# Nanobody mutations at a helix and loop of MazF

The binder, a nanobody, covers one face of a helix and a neighboring loop on the mRNA interferase MazF from unclassified Candidatus Kentron. The helix presents mostly nonpolar side chains, with an aspartate among them. All structures and binding effects described here are computational predictions, not measurements.

Target sequence, possibly one domain of the protein: MPSMTTYNFGDVVLVGFPFTDLQTTKKRPAVVISRKTYQQNRPDVILMAVTSRIRQPLATGEAMLKDWQVAGLARPSVLKPLIATLEQRRIVKVMGRLSVADMADLDVLIQTILGNSPHE

Starting nanobody sequence: QVQLVESGGGLVQAGGSLRLSCTASGYTGVFSYMAWYRQAPGKERELVAAISAGGYTEYADSVKGRFTISRDNTKNTVSLQMDSLKPEDTAVYYCNARIIDAYTGRRVNFWGQGTQVTVSS

Co-folded model of the target and the binder:
Amino acid sequence: MPSMTTYNFGDVVLVGFPFTDLQTTKKRPAVVISRKTYQQNRPDVILMAVTSRIRQPLATGEAMLKDWQVAGLARPSVLKPLIATLEQRRIVKVMGRLSVADMADLDVLIQTILGNSPHE
Amino acid sequence: QVQLVESGGGLVQAGGSLRLSCTASGYTGVFSYMAWYRQAPGKERELVAAISAGGYTEYADSVKGRFTISRDNTKNTVSLQMDSLKPEDTAVYYCNARIIDAYTGRRVNFWGQGTQVTVSS
Repeated sequence: MPSMTTYNFGDVVLVGFPFTDLQTTKKRPAVVISRKTYQQNRPDVILMAVTSRIRQPLATGEAMLKDWQVAGLARPSVLKPLIATLEQRRIVKVMGRLSVADMADLDVLIQTILGNSPHE
Repeated sequence: QVQLVESGGGLVQAGGSLRLSCTASGYTGVFSYMAWYRQAPGKERELVAAISAGGYTEYADSVKGRFTISRDNTKNTVSLQMDSLKPEDTAVYYCNARIIDAYTGRRVNFWGQGTQVTVSS
């Protein structure tokens, strides 16, 4: 059994790479989008970026987080369709967790921008 | 046109149970988010329980362990099983369903008309 820490879908985590300049140590929030069972069988987690740099109107694949405060974020924030795979050890800490409403929006974003739909 | 219709409200003695149901019509997809809210006289509307299409749930602290939310995506129905009812659970209960357009980020909320739940001591 893997001994590595696993994370839940919708956990908000602090990461240093890949969402920062390689020449800085700045850390950024991201949301876990990989399943726990995936993480238990690999040393990786898949993350979706979060930013407080908000431009209106939102671009395709973006969504405002309604309940950013309960998620552990310091400012109003947007989910962005910037997705990366990282080793679990690169997660600095868990900041919080998305509300069910914001997780529901995340599910729609993922289904809209990823994969192949037999209805398209 | 999307319509949400609640049923199952009524008068019940403290310690009793009720099951609320809400059925959506006029929408062919699956709502990503469905929830029950309540509003007592003189108070603001508050979340009671929520459920995502994927089955993630959350509950207000005041109802944890007593209420259970569930949904049937094939019938576009959300239900709230309310056990061990208390007089402070007395309120109008509203069904809520929501969609987001991922291309624009726009959200649309749908609300039912509400169903009264009254818990007598």

Residues are numbered sequentially along each chain, not by an antibody scheme. Each candidate is built on and compared with the baseline, the best design up to that point.

## Ser52 to Leu and Ile100 to Gln

Binder Ser52 in CDR2 rests against target Ala104, and Ile100 in CDR3 against target Asp105 and Val108. With leucine and glutamine in their places, predicted affinity is far lower, and the baseline stands.

No reliable bound arrangement emerges, so the cause is uncertain. Leucine may crowd the helix, or glutamine may suit the nonpolar valine poorly.

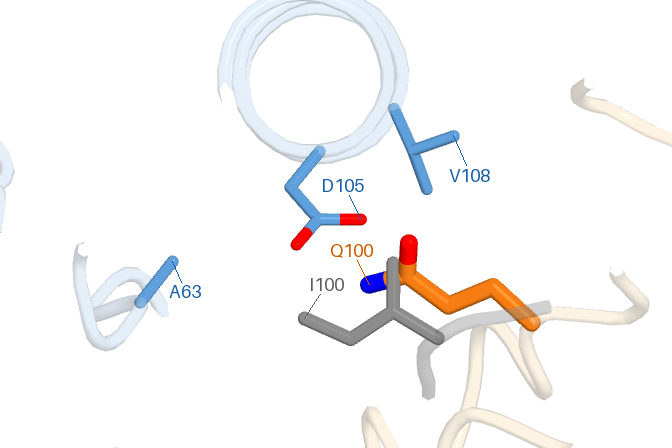
Binder Ile100 to Gln near target Ala63, Asp105 and Val108, with the old side chain gray, the new one orange and target residues blue. In every panel, a dashed line is a polar contact in that particular model; the text follows the consensus of the predictions, so the two can differ.

## Ala102 to Gly

Binder Ala102 in CDR3 touches target Leu109 and Thr112 and forms a backbone hydrogen bond with target Gly61. With glycine here, binding is expected to increase, and this candidate becomes the baseline.

The hydrogen bond persists while the packing disappears. Removing the methyl group may relieve crowding or let the loop adopt a more comfortable backbone shape.

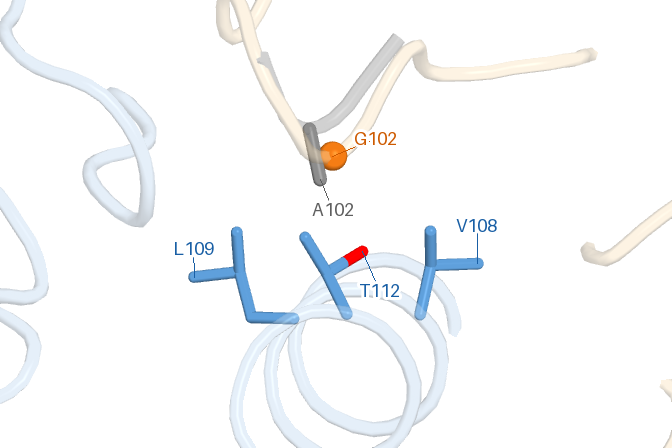
Binder Ala102 to Gly beside target Val108, Leu109 and Thr112.

## Ile100 to Leu and Asn109 to Asp

Binder Ile100 lies against target Asp105 and Val108, while binder Asn109 has no stable contact. After their mutation to leucine and aspartate, modelled binding moves upward, and both are carried forward.

Leu100 keeps those contacts and also reaches target Ala63, and binder Tyr33 regains a starting contact with target Ala104. Binder Asp109 stays off the target. Leucine branches farther from the backbone and may fit better, although neither mutation is tested alone.

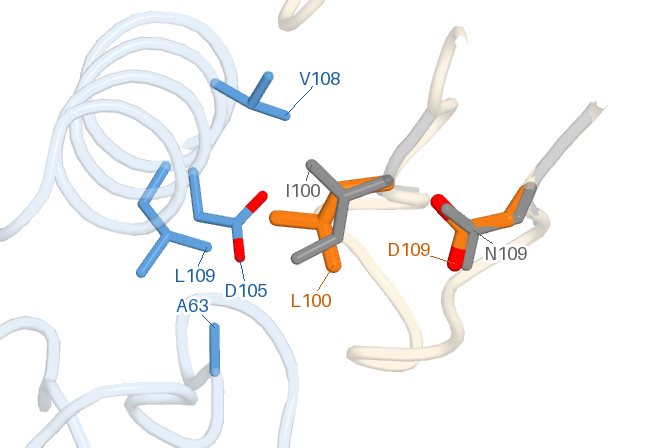
Binder Ile100 to Leu and Asn109 to Asp, with target Ala63, Asp105, Val108 and Leu109.

## Arg98 to Ala and Asp101 to Asn

In CDR3, binder Arg98 sits near the similarly charged target Lys66, and binder Asp101 has no lasting contact. The candidate with alanine and asparagine has higher predicted affinity and becomes the baseline.

Neither new residue engages the target, and binder Arg107 loses a hydrogen bond to the backbone of target Met64. Reduced repulsion from Lys66 plausibly outweighs that loss, but Asn101 may also contribute.

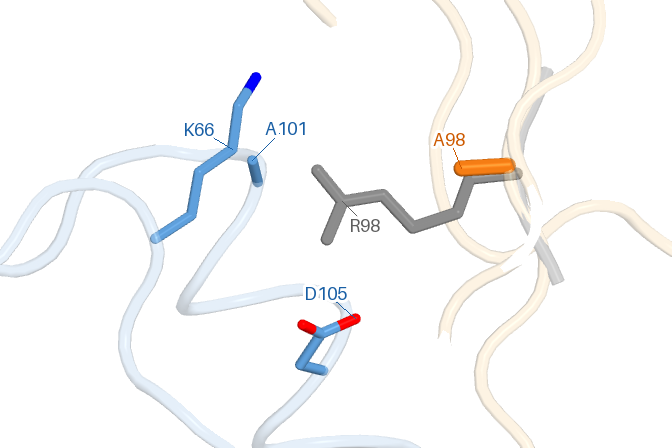
Binder Arg98 to Ala near target Lys66, Ala101 and Asp105.

## Arg107 to His

Binder Arg107 in CDR3 forms a salt bridge with target Asp105 but also lies close to target Lys66. With histidine here, binding is expected to decrease, so arginine stays.

Histidine touches and hydrogen-bonds to Asp105, yet is mostly uncharged at neutral pH. The salt bridge therefore appears to be worth more than the nearby repulsion costs.

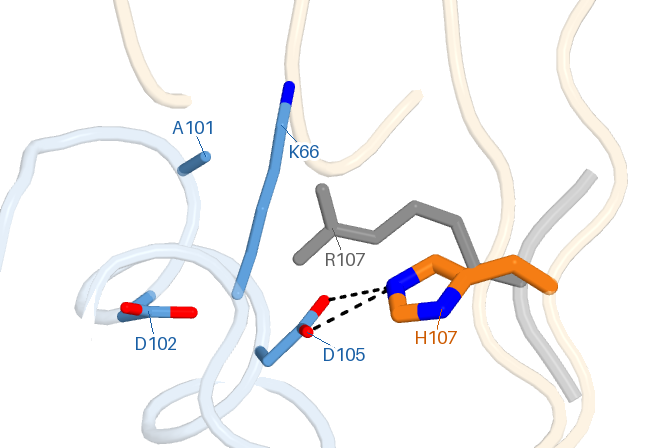
Binder Arg107 to His among target Lys66, Ala101, Asp102 and Asp105.

## Tyr56 to Met

Binder Tyr56 in CDR2 leans on target Phe9 and Met103. After mutation to methionine, modelled binding moves neither up nor down to any clear extent, and tyrosine is retained.

Methionine contacts Met103 but not Phe9, which suggests that a flexible nonpolar chain can substitute for the ring.

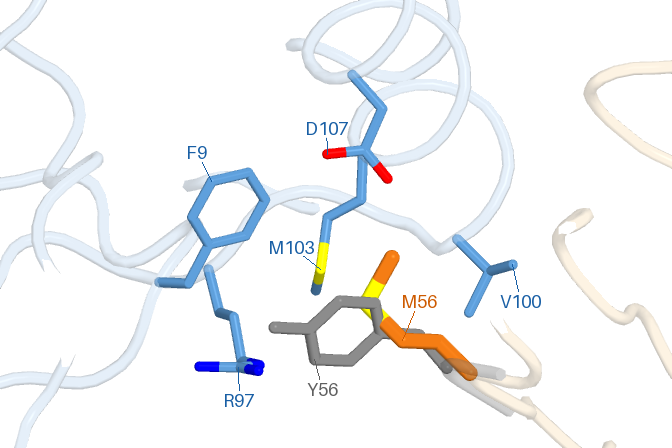
Binder Tyr56 to Met near target Phe9, Val100 and Met103.

## Thr28 to Ser

Binder Thr28 in CDR1 makes no consistent contact with the target. The serine candidate has similar predicted affinity, leaving the baseline unchanged.

Serine also stays clear of the target, so the lost methyl group probably matters little.

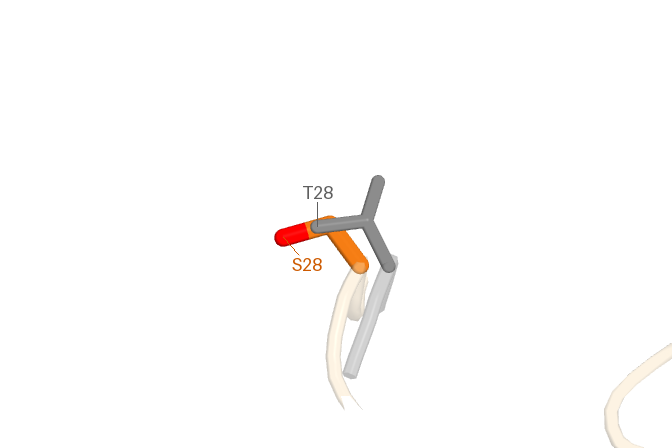
Binder Thr28 to Ser, with no target residue close enough to draw.

## Tyr56 to Arg and Tyr103 to Thr

Binder Tyr56 covers target Phe9 and Met103. Binder Tyr103 in CDR3 packs against target Thr60 and Thr112 and hydrogen-bonds to Thr60 through its backbone. With arginine and threonine respectively, binding is expected to decrease, and neither is kept.

Arg56 preserves the packing and adds a salt bridge to target Asp107. Thr103 maintains backbone hydrogen bonding but packs against neither target threonine. The missing ring is the likelier cause, though a cost from arginine cannot be excluded.

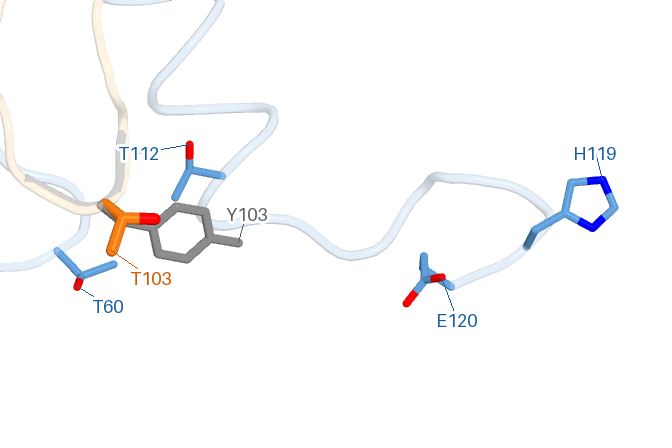
Binder Tyr103 to Thr with target Thr60, Thr112, His119 and Glu120.

## Thr57 to Ser

Binder Thr57 in CDR2 only grazes target Val100. With serine, modelled binding stays about level, and the baseline holds.

Serine makes the same marginal contact, consistent with a minor role for this position.

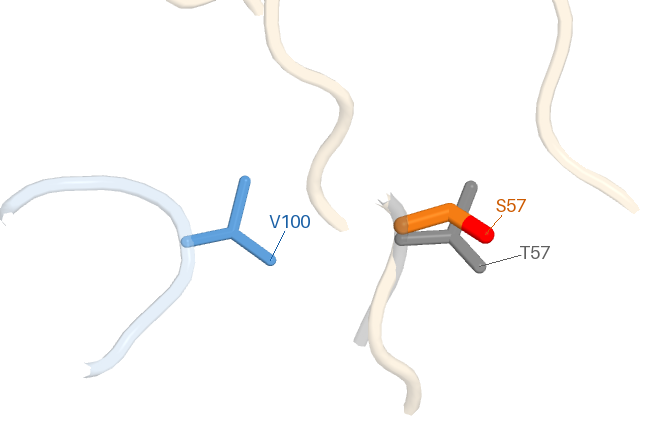
Binder Thr57 to Ser beside target Val100.

## Tyr33 to Leu and Glu58 to Ser

Binder Tyr33 in CDR1 rests on target Val100 and Ala101. Binder Glu58 in CDR2 touches target Ser99 and Val100 and hydrogen-bonds to the Val100 backbone. The candidate with leucine and serine has far lower predicted affinity and is set aside.

Leu33 keeps the packing and adds target Ala104, while Ser58 retains only a contact with Val100. Serine is probably too short to reach the backbone at the start of the helix, although losing the aromatic ring may matter too.

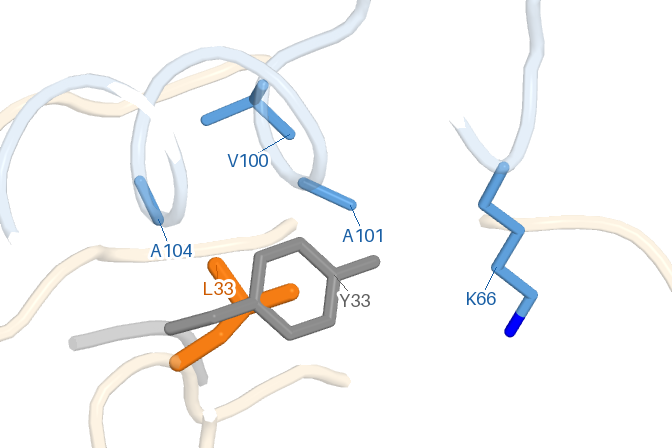
Binder Tyr33 to Leu with target Lys66, Val100, Ala101 and Ala104.

## Leu100 to Val and Tyr103 to Arg

Binder Leu100 now spans target Ala63, Asp105, Val108 and Leu109, while Tyr103 lies against target Thr60 and Thr112. With valine and arginine respectively, binding is expected to decrease sharply, so the baseline remains.

Binder Val100 reaches only Val108, and Arg103 merely brushes target Ala59, Thr60, Gly61 and Thr112. Binder Gly102 also loses its hydrogen bond to Gly61. Together, the mutations appear to unseat the tip of CDR3.

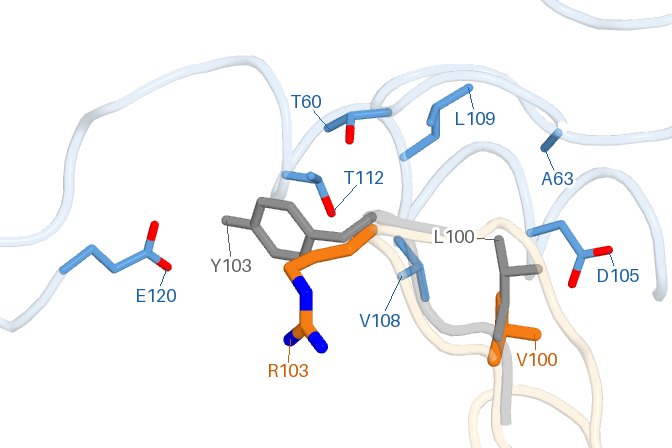
Binder Leu100 to Val and Tyr103 to Arg, with target Thr60, Ala63, Val108, Leu109 and Thr112.

## Tyr103 to Asn and Arg107 to His

Binder Tyr103 contacts target Thr60 and Thr112, and binder Arg107 pairs with target Asp105. After mutation to asparagine and histidine, modelled binding moves steeply downward, and both are discarded.

Asn103 still touches and hydrogen-bonds to Thr60 but leaves Thr112. His107 again replaces the salt bridge with a hydrogen bond. The decline exceeds that of His107 alone, suggesting an added cost from losing the tyrosine.

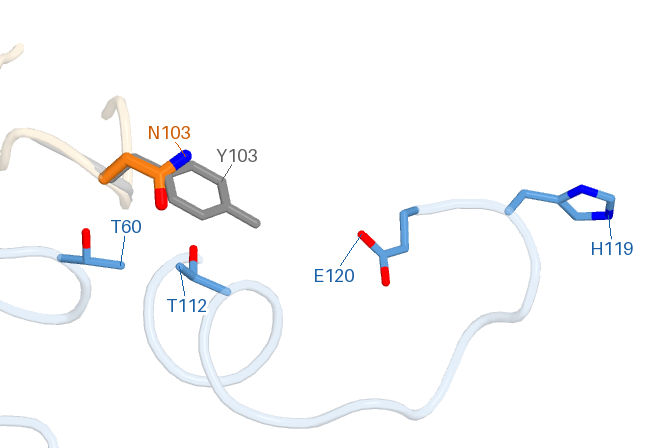
Binder Tyr103 to Asn near target Thr60, Thr112, His119 and Glu120.

## Tyr103 to Thr and Arg107 to Ser

Here binder Tyr103, against target Thr60 and Thr112, becomes threonine, and binder Arg107, paired with target Asp105, becomes serine. Predicted affinity is lower, and the baseline is unchanged.

Thr103 keeps backbone hydrogen bonding to Thr60 without the packing. Ser107 gives up the salt bridge and hydrogen-bonds to target Lys66, which may offset part of the loss.

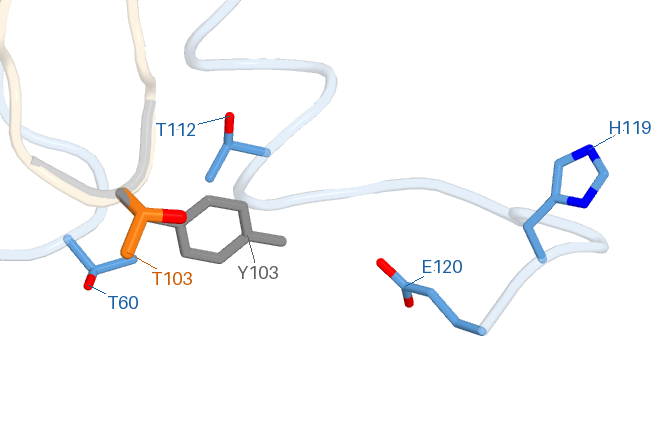
Binder Tyr103 to Thr beside target Thr60, Thr112, His119 and Glu120.

## Ile99 to Thr

Binder Ile99 in CDR3 has no persistent contact with the target. With threonine, binding is expected to stay about level, and isoleucine remains.

Threonine likewise makes no stable contact, so the added polarity seems to have little bearing on the interface.

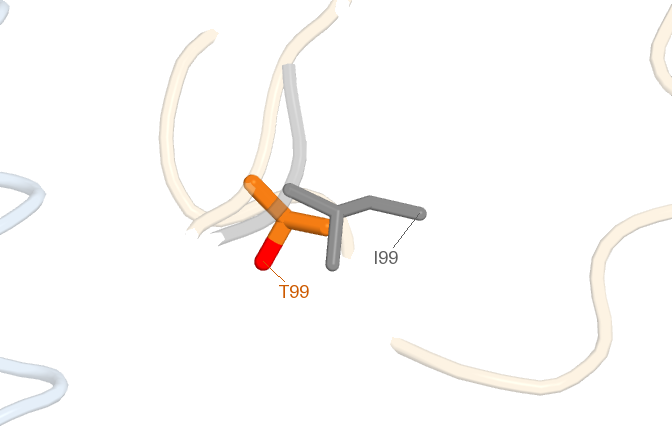
Binder Ile99 to Thr, with no target residue near enough to show.

## Tyr56 to Arg and Tyr103 to Trp

Binder Tyr56 sits on target Phe9 and Met103, and binder Tyr103 on target Thr60 and Thr112. With arginine and tryptophan respectively, modelled binding moves far downward, and neither is adopted.

The complex cannot be placed with confidence. Since Arg56 allows a defined complex alongside binder Thr103, the bulk of tryptophan is a plausible cause, though no contacts confirm this.

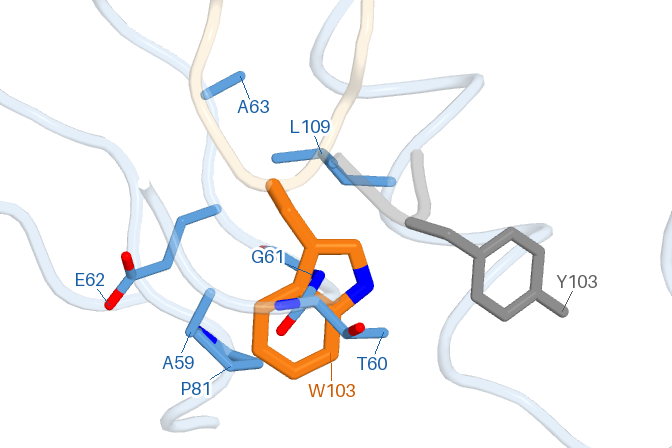
Binder Tyr103 to Trp, laid onto the earlier design's pose, with target Ala59, Thr60, Gly61, Glu62 and Leu109.

## Leu100 to Gln and Gly105 to Ser

Binder Leu100 packs against target Ala63, Asp105, Val108 and Leu109, while binder Gly105 in CDR3 skims target Leu58 and Glu62. The candidate with glutamine and serine has lower predicted affinity and is not kept.

Gln100 hydrogen-bonds to Asp105 but loses Ala63 and Leu109. Ser105 packs against Leu58 and hydrogen-bonds to the backbone of target Ala59 and Glu62, while binder Tyr103 stops packing against target Thr60. The new polar contacts apparently fail to repay the lost packing.

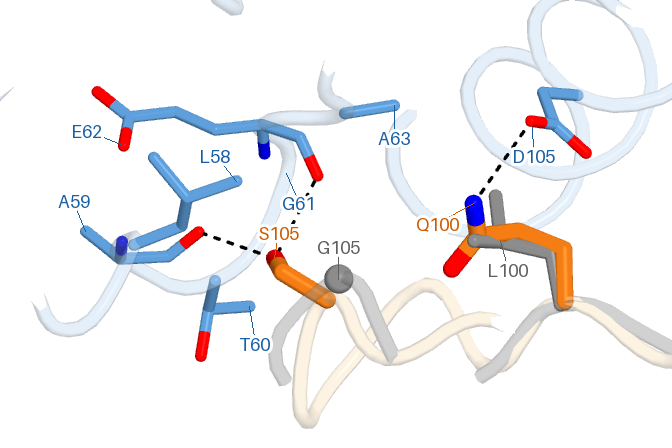
Binder Leu100 to Gln and Gly105 to Ser, with target Leu58, Ala59, Glu62, Ala63 and Asp105.

## The resulting design

The best design carries Arg98 to Ala, Ile100 to Leu, Asp101 to Asn, Ala102 to Gly and Asn109 to Asp, all in CDR3. Its predicted binding is far better than that of the starting nanobody, and its interface is modelled with confidence.

Final sequence: QVQLVESGGGLVQAGGSLRLSCTASGYTGVFSYMAWYRQAPGKERELVAAISAGGYTEYADSVKGRFTISRDNTKNTVSLQMDSLKPEDTAVYYCNAAILNGYTGRRVDFWGQGTQVTVSS

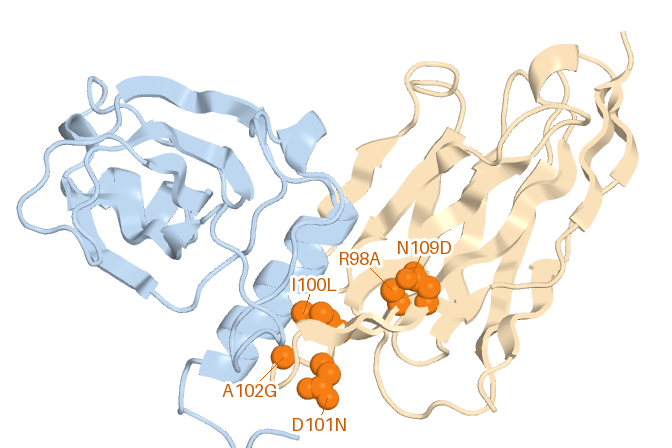
The final complex, with the target pale blue, the binder pale orange and side chains that differ from the start as orange spheres.

## What the predictions favor on this surface

The predictions favor a close-fitting CDR3 between the target's helix and loop. Binder position 100 suits leucine, which reaches target Ala63, Val108 and Leu109. Position 102 prefers glycine, bonded through its backbone to target Gly61, and position 103 suits tyrosine against target Thr60 and Thr112. Candidates with valine or glutamine at 100, or any replacement tried at 103, fare worse, though each includes another mutation.

Charge needs careful placement. Binder Arg107 is favored for its salt bridge to target Asp105, whereas an unpaired positive charge near target Lys66, as with binder Arg98, seems best avoided. In the final model, Lys66 hydrogen-bonds to binder framework Tyr37.

Toward the start of the helix, the predictions support keeping binder Tyr33 and Glu58 around target Val100, and probably a small residue at binder position 52 against target Ala104. Binder position 56 accepts tyrosine or methionine, and positions 28, 57 and 99 tolerate the substitutions tried. Trading nonpolar packing or the Asp105 salt bridge for extra hydrogen bonds is not favored.